Q: The target is the PaaI family thioesterase from Lactobacillaceae.
Target sequence: MDLIKYLGIETIELTAQKVRLRLAVTPQVSQPAGLVHGGINCVLAETAASLGASYQLDKNQQAVGSQINTSHLCAVRQGWLWVQATPVRQGRRQEVWIARTYQKSPAETTSLSTVTLSIINST
Starting nanobody, the first template: QVQLVQSGGGLVQAGGSLRLSCAASVRDFGDYLVGWYRQAPGKQRELVADIISPSNPNYADSGKGRFTISRDNAKNTVYLQMNRLKPEDTAVYYCHALNLYNAADKAWGQGTQVTVSS
Every structure and every effect discussed here comes from a computer model, and no experiment has checked any of them. Both chains are numbered sequentially from their first residue. The first candidate takes A to M at position 104, in CDR3. What does the longer side chain do?

A: Predicted binding is essentially unchanged, so the template stays as it is. In the template, the binder's A104 rests against the target's Q62, and M104 rests against the same residue. The binder's neighbouring K106 also picks up a hydrogen bond to Q62. The added bulk probably finds little new surface, since its only close partner is the one alanine already had.

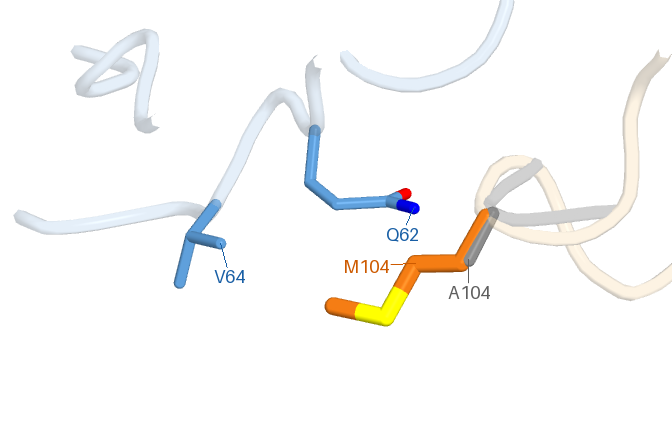
A104M in the modelled complex, with the old side chain in gray, the new one in orange and the target's Q62 and V64 in blue. Here and below, any dashes link polar atoms that lie close in one sampled model; the text counts only contacts that most of the models share.

Q: The next candidate changes L to T at position 100, also in CDR3. How does a smaller, partly polar side chain fare?

A: A predicted loss, and the template is kept. The binder's L100 sits against the target's T11, and T100 still does. The partner is the same, but threonine is smaller and carries a hydroxyl, so it likely offers less greasy surface at this spot.

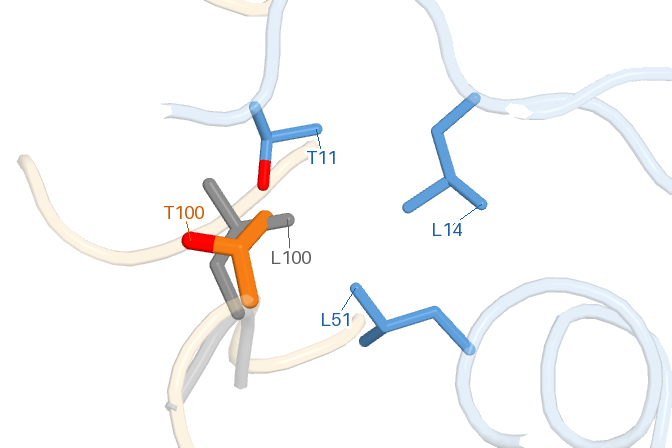
L100T, shown with the target's T11, L14 and L51.

Q: Two positions earlier in CDR3, L becomes V at position 98. Both are hydrophobic, so does the difference in size matter?

A: This replacement is predicted to be strongly damaging, and the template does not change. The binder's L98 lies against the ring of the target's Y55. With V98, the model no longer settles on a reliable placement for the side chain. Valine is shorter than leucine, and may not fill the space beside that tyrosine.

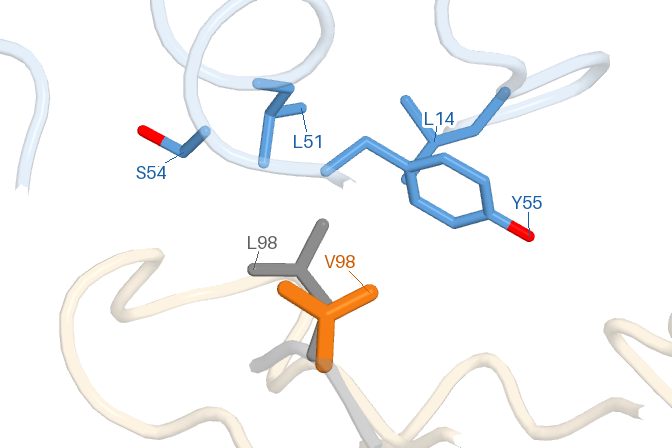
L98V, shown with the target's L14, L51, S54 and Y55.

Q: Now CDR2: I to L at position 52. The two side chains have the same number of atoms but branch differently. Is that enough to matter?

A: Hardly: the replacement is predicted to be tolerated, with no real change in affinity, and the template stands. The binder's I52 presses on the target's T11. L52 makes only light contact there, spread over T11, I12 and E13. Similar size and greasiness may be why the looser contact costs so little.

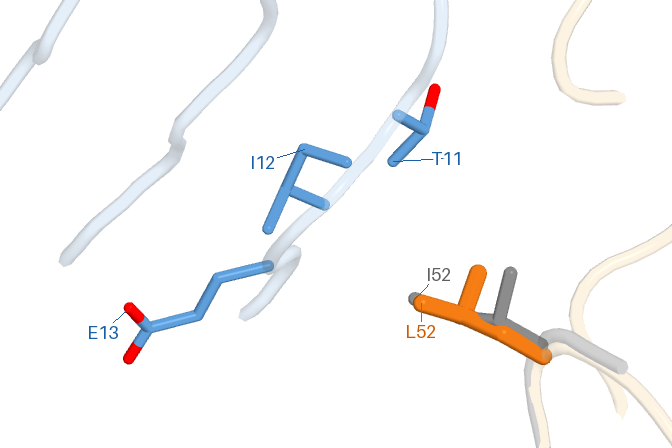
I52L, shown with the target's T11, I12 and E13.

Q: Back in CDR3, the candidate replaces N with H at position 99. What follows from adding a ring here?

A: Predicted affinity falls sharply, and the template is retained. The contacts do not explain it. The binder's N99 only grazes the target's L51, and H99 does the same. Any cause must lie outside the listed contacts, so the safest reading is simply that histidine is predicted to be a poor choice here.

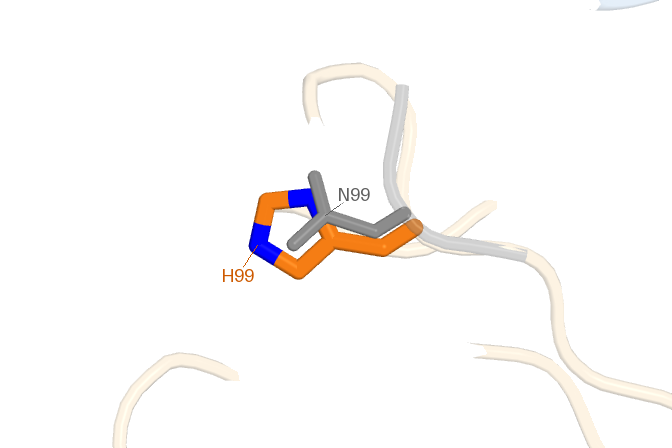
N99H, with no target residue close enough to be drawn.

Q: The next candidate carries two replacements: D to G at position 31 in CDR1, and A to I at position 104 in CDR3. What does the pair do?

A: Together they give a predicted loss, so neither is carried forward. The binder's D31 forms a salt bridge with the target's K5, while G31 has no side chain to hold a steady contact. The binder's D28 forms a salt bridge with K5 instead. At position 104, isoleucine touches the target's Q62, just as alanine did. Losing the charge at position 31 is a plausible cause, but the pair was not separated, so the blame cannot be assigned.

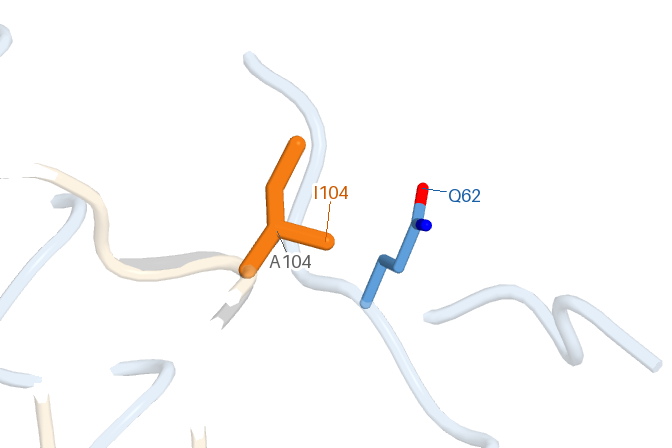
A104I, from the candidate that also carries D31G, shown with the target's Q62.

Q: Position 100 comes up again, this time L to N. How does a fully polar side chain do?

A: It brings a large predicted loss, and the template keeps its leucine. The binder's L100 rests on the target's T11, whereas N100 has no dependable position in the model. Asparagine is polar and smaller than leucine, so it probably cannot replace the hydrophobic contact.

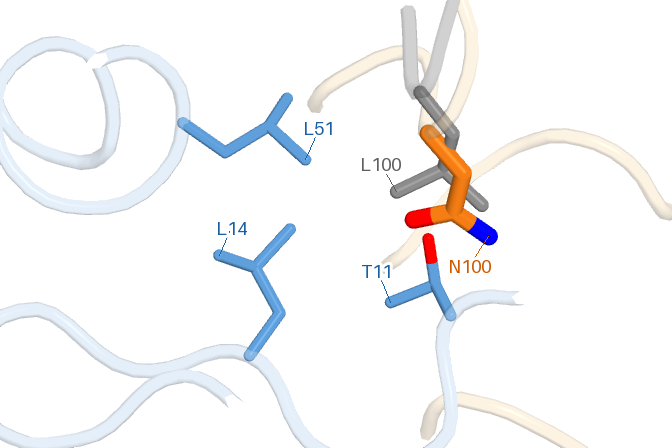
L100N, shown with the target's T11, L14 and L51.

Q: Next door, Y becomes D at position 101 in CDR3. This trades a large aromatic ring for a small negative charge. What is the result?

A: The replacement is predicted to be severely damaging, and the template is unchanged. The binder's Y101 lies against the target's I4 and K5. D101 finds no settled position, even though K5 is positively charged and could in principle attract it. The likely reason is the loss of the broad aromatic surface, which a short acidic side chain cannot supply.

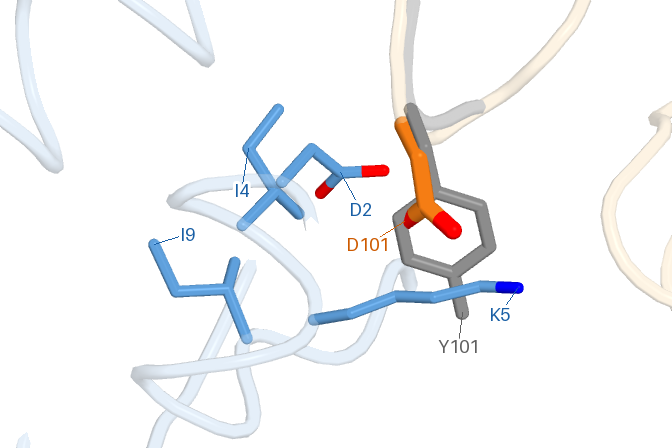
Y101D, shown with the target's D2, I4, K5 and I9.

Q: Another double candidate: L to P at position 33 in CDR1, with N to S at position 56 in CDR2. What happens?

A: Predicted binding is greatly reduced, and both changes are dropped. The binder's L33 contacts the target's L14 and Y55, while N56 only brushes I12. Neither P33 nor S56 is placed reliably. Proline is a natural suspect, because it restricts the backbone and L33 had the larger contact to lose, but this pair cannot prove it.

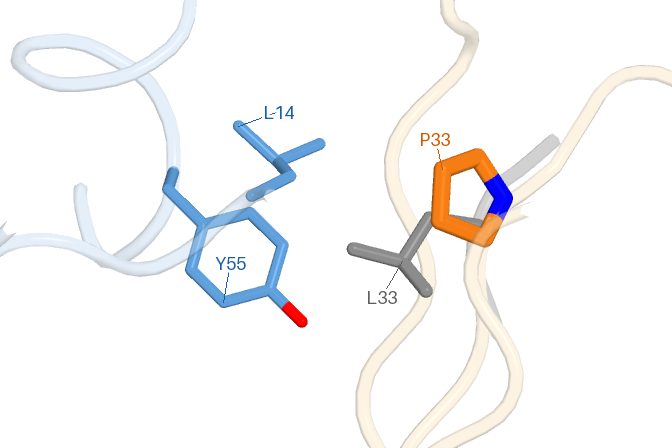
L33P, from the candidate that also carries N56S, shown with the target's L14 and Y55.

Q: The next pair is D to Y at position 50 in CDR2 and A to L at position 103 in CDR3. Both side chains grow. Does that help?

A: No, the model predicts a large loss, and the template stays put. The binder's D50 makes a hydrogen bond to the target's Y55. Y50 gives that up and lies against L14 and T15 instead. Meanwhile L103 turns alanine's faint contact with S50, L51 and S54 into a close one. Extra contact therefore does not guarantee a better prediction. The lost hydrogen bond may matter, though either change could be responsible.

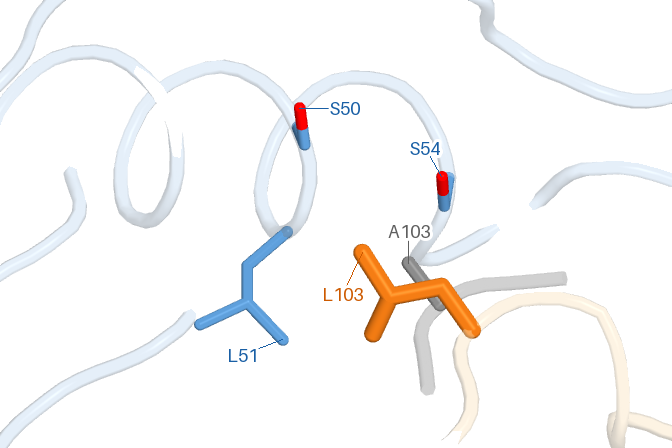
A103L, from the candidate that also carries D50Y, shown with the target's S50, L51 and S54.

Q: Position 103 is now tried alone, A to T. What does a modest, partly polar side chain do?

A: Predicted affinity stays about level, so the template is not replaced. The binder's A103 lightly touches the target's S50, L51 and S54. T103 sits closely against L51 and S54 and adds a hydrogen bond to S54. Those gains do not show up as better predicted binding, and the contacts do not say why.

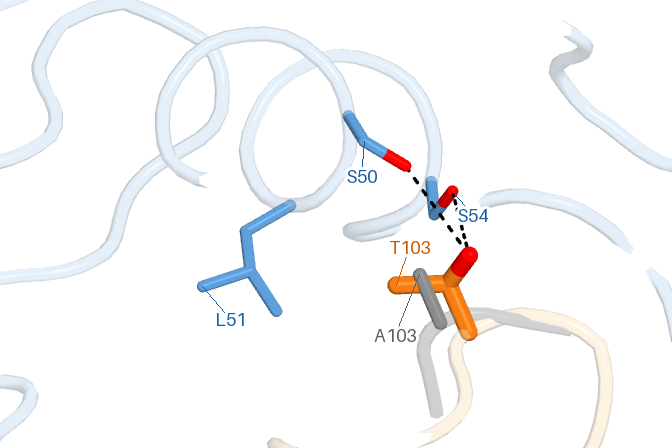
A103T, shown with the target's S50, L51 and S54.

Q: Near the end of CDR3, K becomes Y at position 106. How does a ring compare with a flexible positive charge?

A: The ring brings a predicted gain, and this candidate becomes the new template. The binder's K106 touches the target's L57 and hydrogen-bonds to the backbone of Q61. Y106 keeps both and adds contact with D58 and K59, plus a hydrogen bond to the backbone of D58. Elsewhere, the binder's R45 gains a salt bridge with D58 and L98 gains contact with S54, while Y37 and H96 lose their hydrogen bonds at Y55. The broad aromatic surface probably suits this loop better than lysine's thin chain.

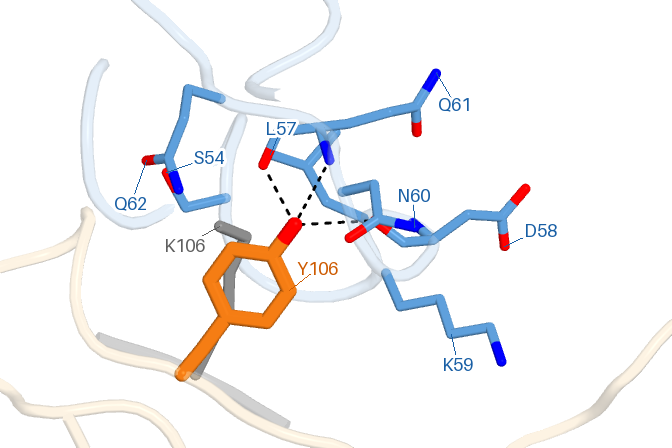
K106Y, shown with the target's S54, L57, D58, K59, N60, Q61 and Q62.

Q: With Y106 in the template, L is changed to Y at position 100. Does an aromatic side chain work there too?

A: It does not: a large predicted loss, and the template keeps L100. Leucine touches the target's T11, and Y100 touches both T11 and L14. The extra neighbour does not rescue it. Tyrosine is much bulkier than leucine, so it may be too large for this part of the interface.

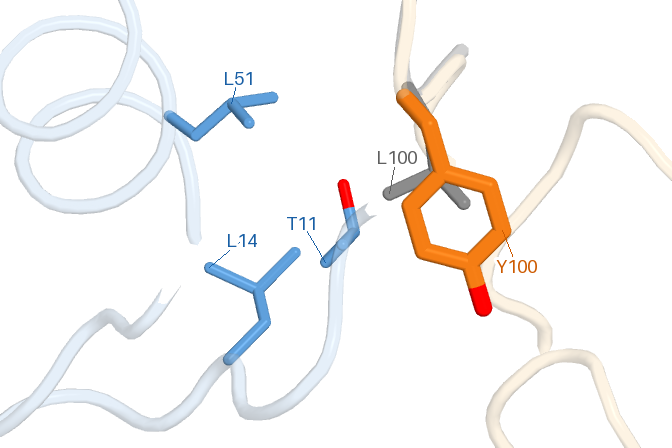
L100Y, shown with the target's T11, L14 and L51.

Q: The next candidate combines N to L at position 56 in CDR2 with Y to F at position 106 in CDR3. The second removes only a hydroxyl. What does the pair achieve?

A: Predicted binding is improved, and both replacements enter the template. The binder's N56 grazes the target's I12, and L56 makes similarly light contact with T11 and I12. F106 keeps its hold on L57 and D58 but loses the contact with K59 and the hydrogen bonds to the backbone of D58 and Q61. So those hydrogen bonds do not seem essential, and a greasier surface may compensate. How much each replacement contributes is unknown.

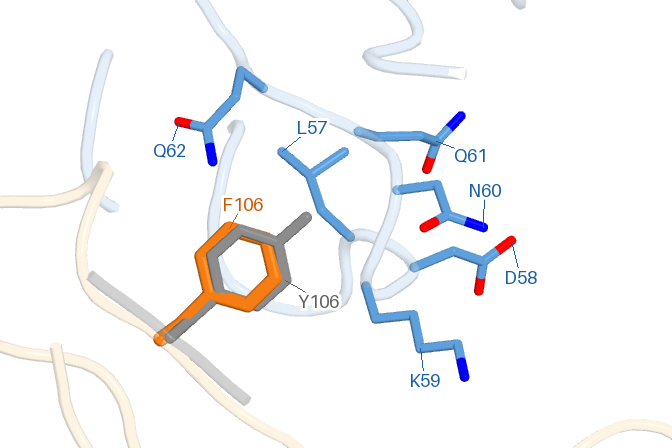
Y106F, from the candidate that also carries N56L, shown with the target's L57, D58, K59, N60, Q61 and Q62.

Q: On the template with L56 and F106, position 100 goes from L to V. Is a slightly smaller hydrophobic residue acceptable?

A: It is predicted to be very damaging, and L100 stays in the template. V100 still rests on the target's T11, and the binder's Y37 even regains its contact and hydrogen bond with Y55. On the other side, I52 loses contact with E13 and W108 loses contact with K59. Valine is greasy but shorter, so size seems to matter here as well as polarity, though the contacts do not account for so large a drop.

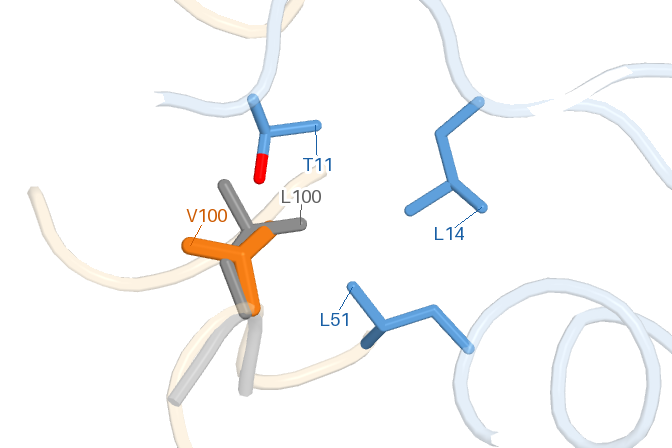
L100V, shown with the target's T11, L14 and L51.

Q: A similar trimming in CDR2: I to V at position 52. What does it do?

A: Predicted affinity falls, and the template keeps its isoleucine. The binder's I52 now sits against the target's T11 and E13, but V52 makes only slight contact with T11. Valine is one carbon shorter, which probably leaves less surface to cover the strand.

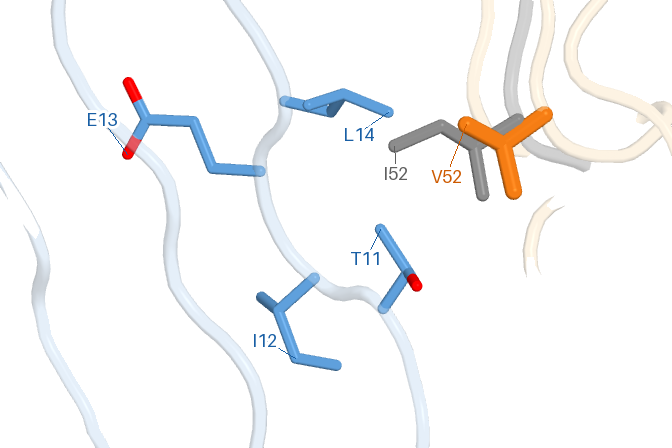
I52V, shown with the target's T11, I12, E13 and L14.

Q: Position 106 is revisited, F to R. Can a long, charged side chain do the ring's job?

A: Not according to the model, which gives a predicted loss, so F106 remains. The phenylalanine lies against the target's L57 and D58. R106 keeps L57 and hydrogen-bonds to the backbone of D58 and Q61, and the binder's Y37 regains its hydrogen bond to Y55. But L98 loses S54, and A103 loses S50 and L51. New hydrogen bonds apparently do not make up for the missing aromatic surface and those contacts.

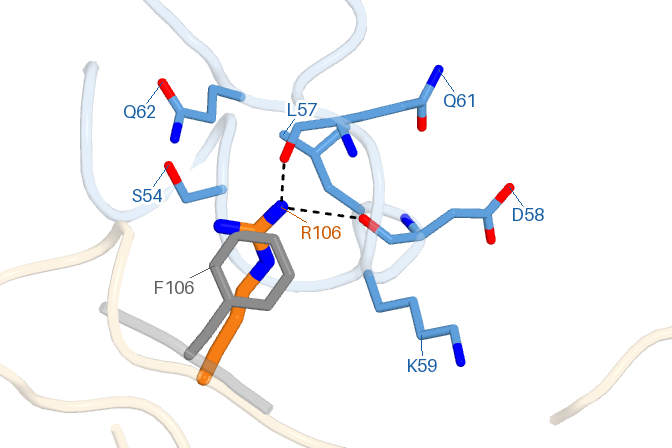
F106R, shown with the target's S54, L57, D58, K59, Q61 and Q62.

Q: One more change at position 103, A to V. How does a small, branched, purely hydrophobic side chain perform?

A: The replacement is predicted to be advantageous, and V103 joins the template. The binder's A103 already touches the target's S50 and L51, and V103 reaches S54 as well. D50 gains contact with Y55, and F106 with K59, while the backbone of A104 loses its hydrogen bond to Q62. Valine probably fills this small space without needing leucine's extra length.

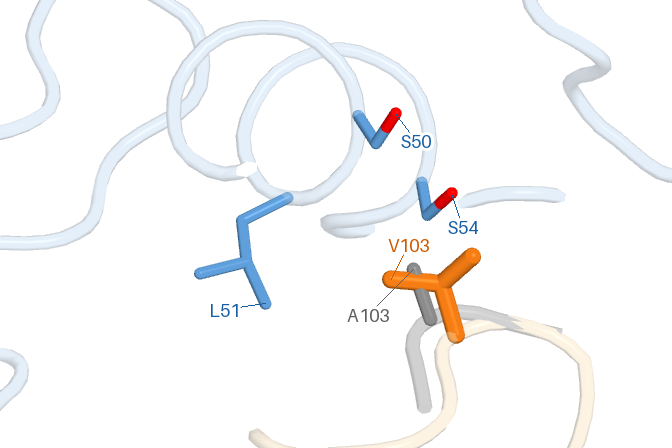
A103V, shown with the target's S50, L51 and S54.

Q: Which design is best overall, and how does it differ from the start?

A: The last template is the best, with a large predicted gain over the starting nanobody. It carries three replacements: N to L at position 56, A to V at position 103, and K to F at position 106, the last reached by way of tyrosine.
Final nanobody: QVQLVQSGGGLVQAGGSLRLSCAASVRDFGDYLVGWYRQAPGKQRELVADIISPSLPNYADSGKGRFTISRDNAKNTVYLQMNRLKPEDTAVYYCHALNLYNVADFAWGQGTQVTVSS

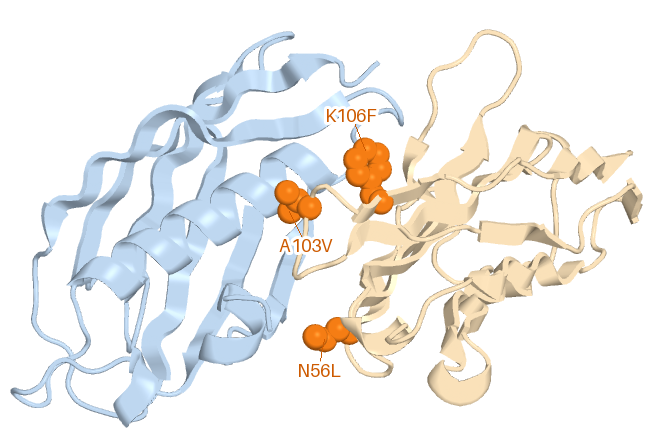
The whole final complex, with the target in pale blue, the binder in pale orange and the changed side chains as orange spheres.

Q: What, then, does this target want from a binder?

A: The predictions favor a mostly hydrophobic CDR3 with a specific size at each position. Position 106 wants an aromatic side chain against the target's L57 and D58: tyrosine beats lysine, and arginine loses to phenylalanine. Position 100 wants leucine beside T11, since threonine, asparagine, valine and tyrosine are all predicted to be worse. Position 98 also favors leucine over valine, and position 101 favors tyrosine over aspartate near I4 and K5.

Position 103 suits a small hydrophobic residue facing S50, L51 and S54. Valine is predicted to help and threonine to be neutral, while leucine was seen only alongside D50Y. In CDR2, position 52 accepts isoleucine or leucine but not the shorter valine. Leucine at position 56 is promising, but it arrived together with F106.

Some advice is less certain. Keeping D31 near K5, D50 near Y55 and L33 near L14 and Y55 looks sensible, yet each was changed only as part of a pair. Position 104 tolerates methionine without gaining from it. Histidine at position 99 is best avoided, for reasons the contacts do not reveal.

The broader lesson is to match size and polarity to each spot. In these predictions, extra contacts or hydrogen bonds do not by themselves make a better binder.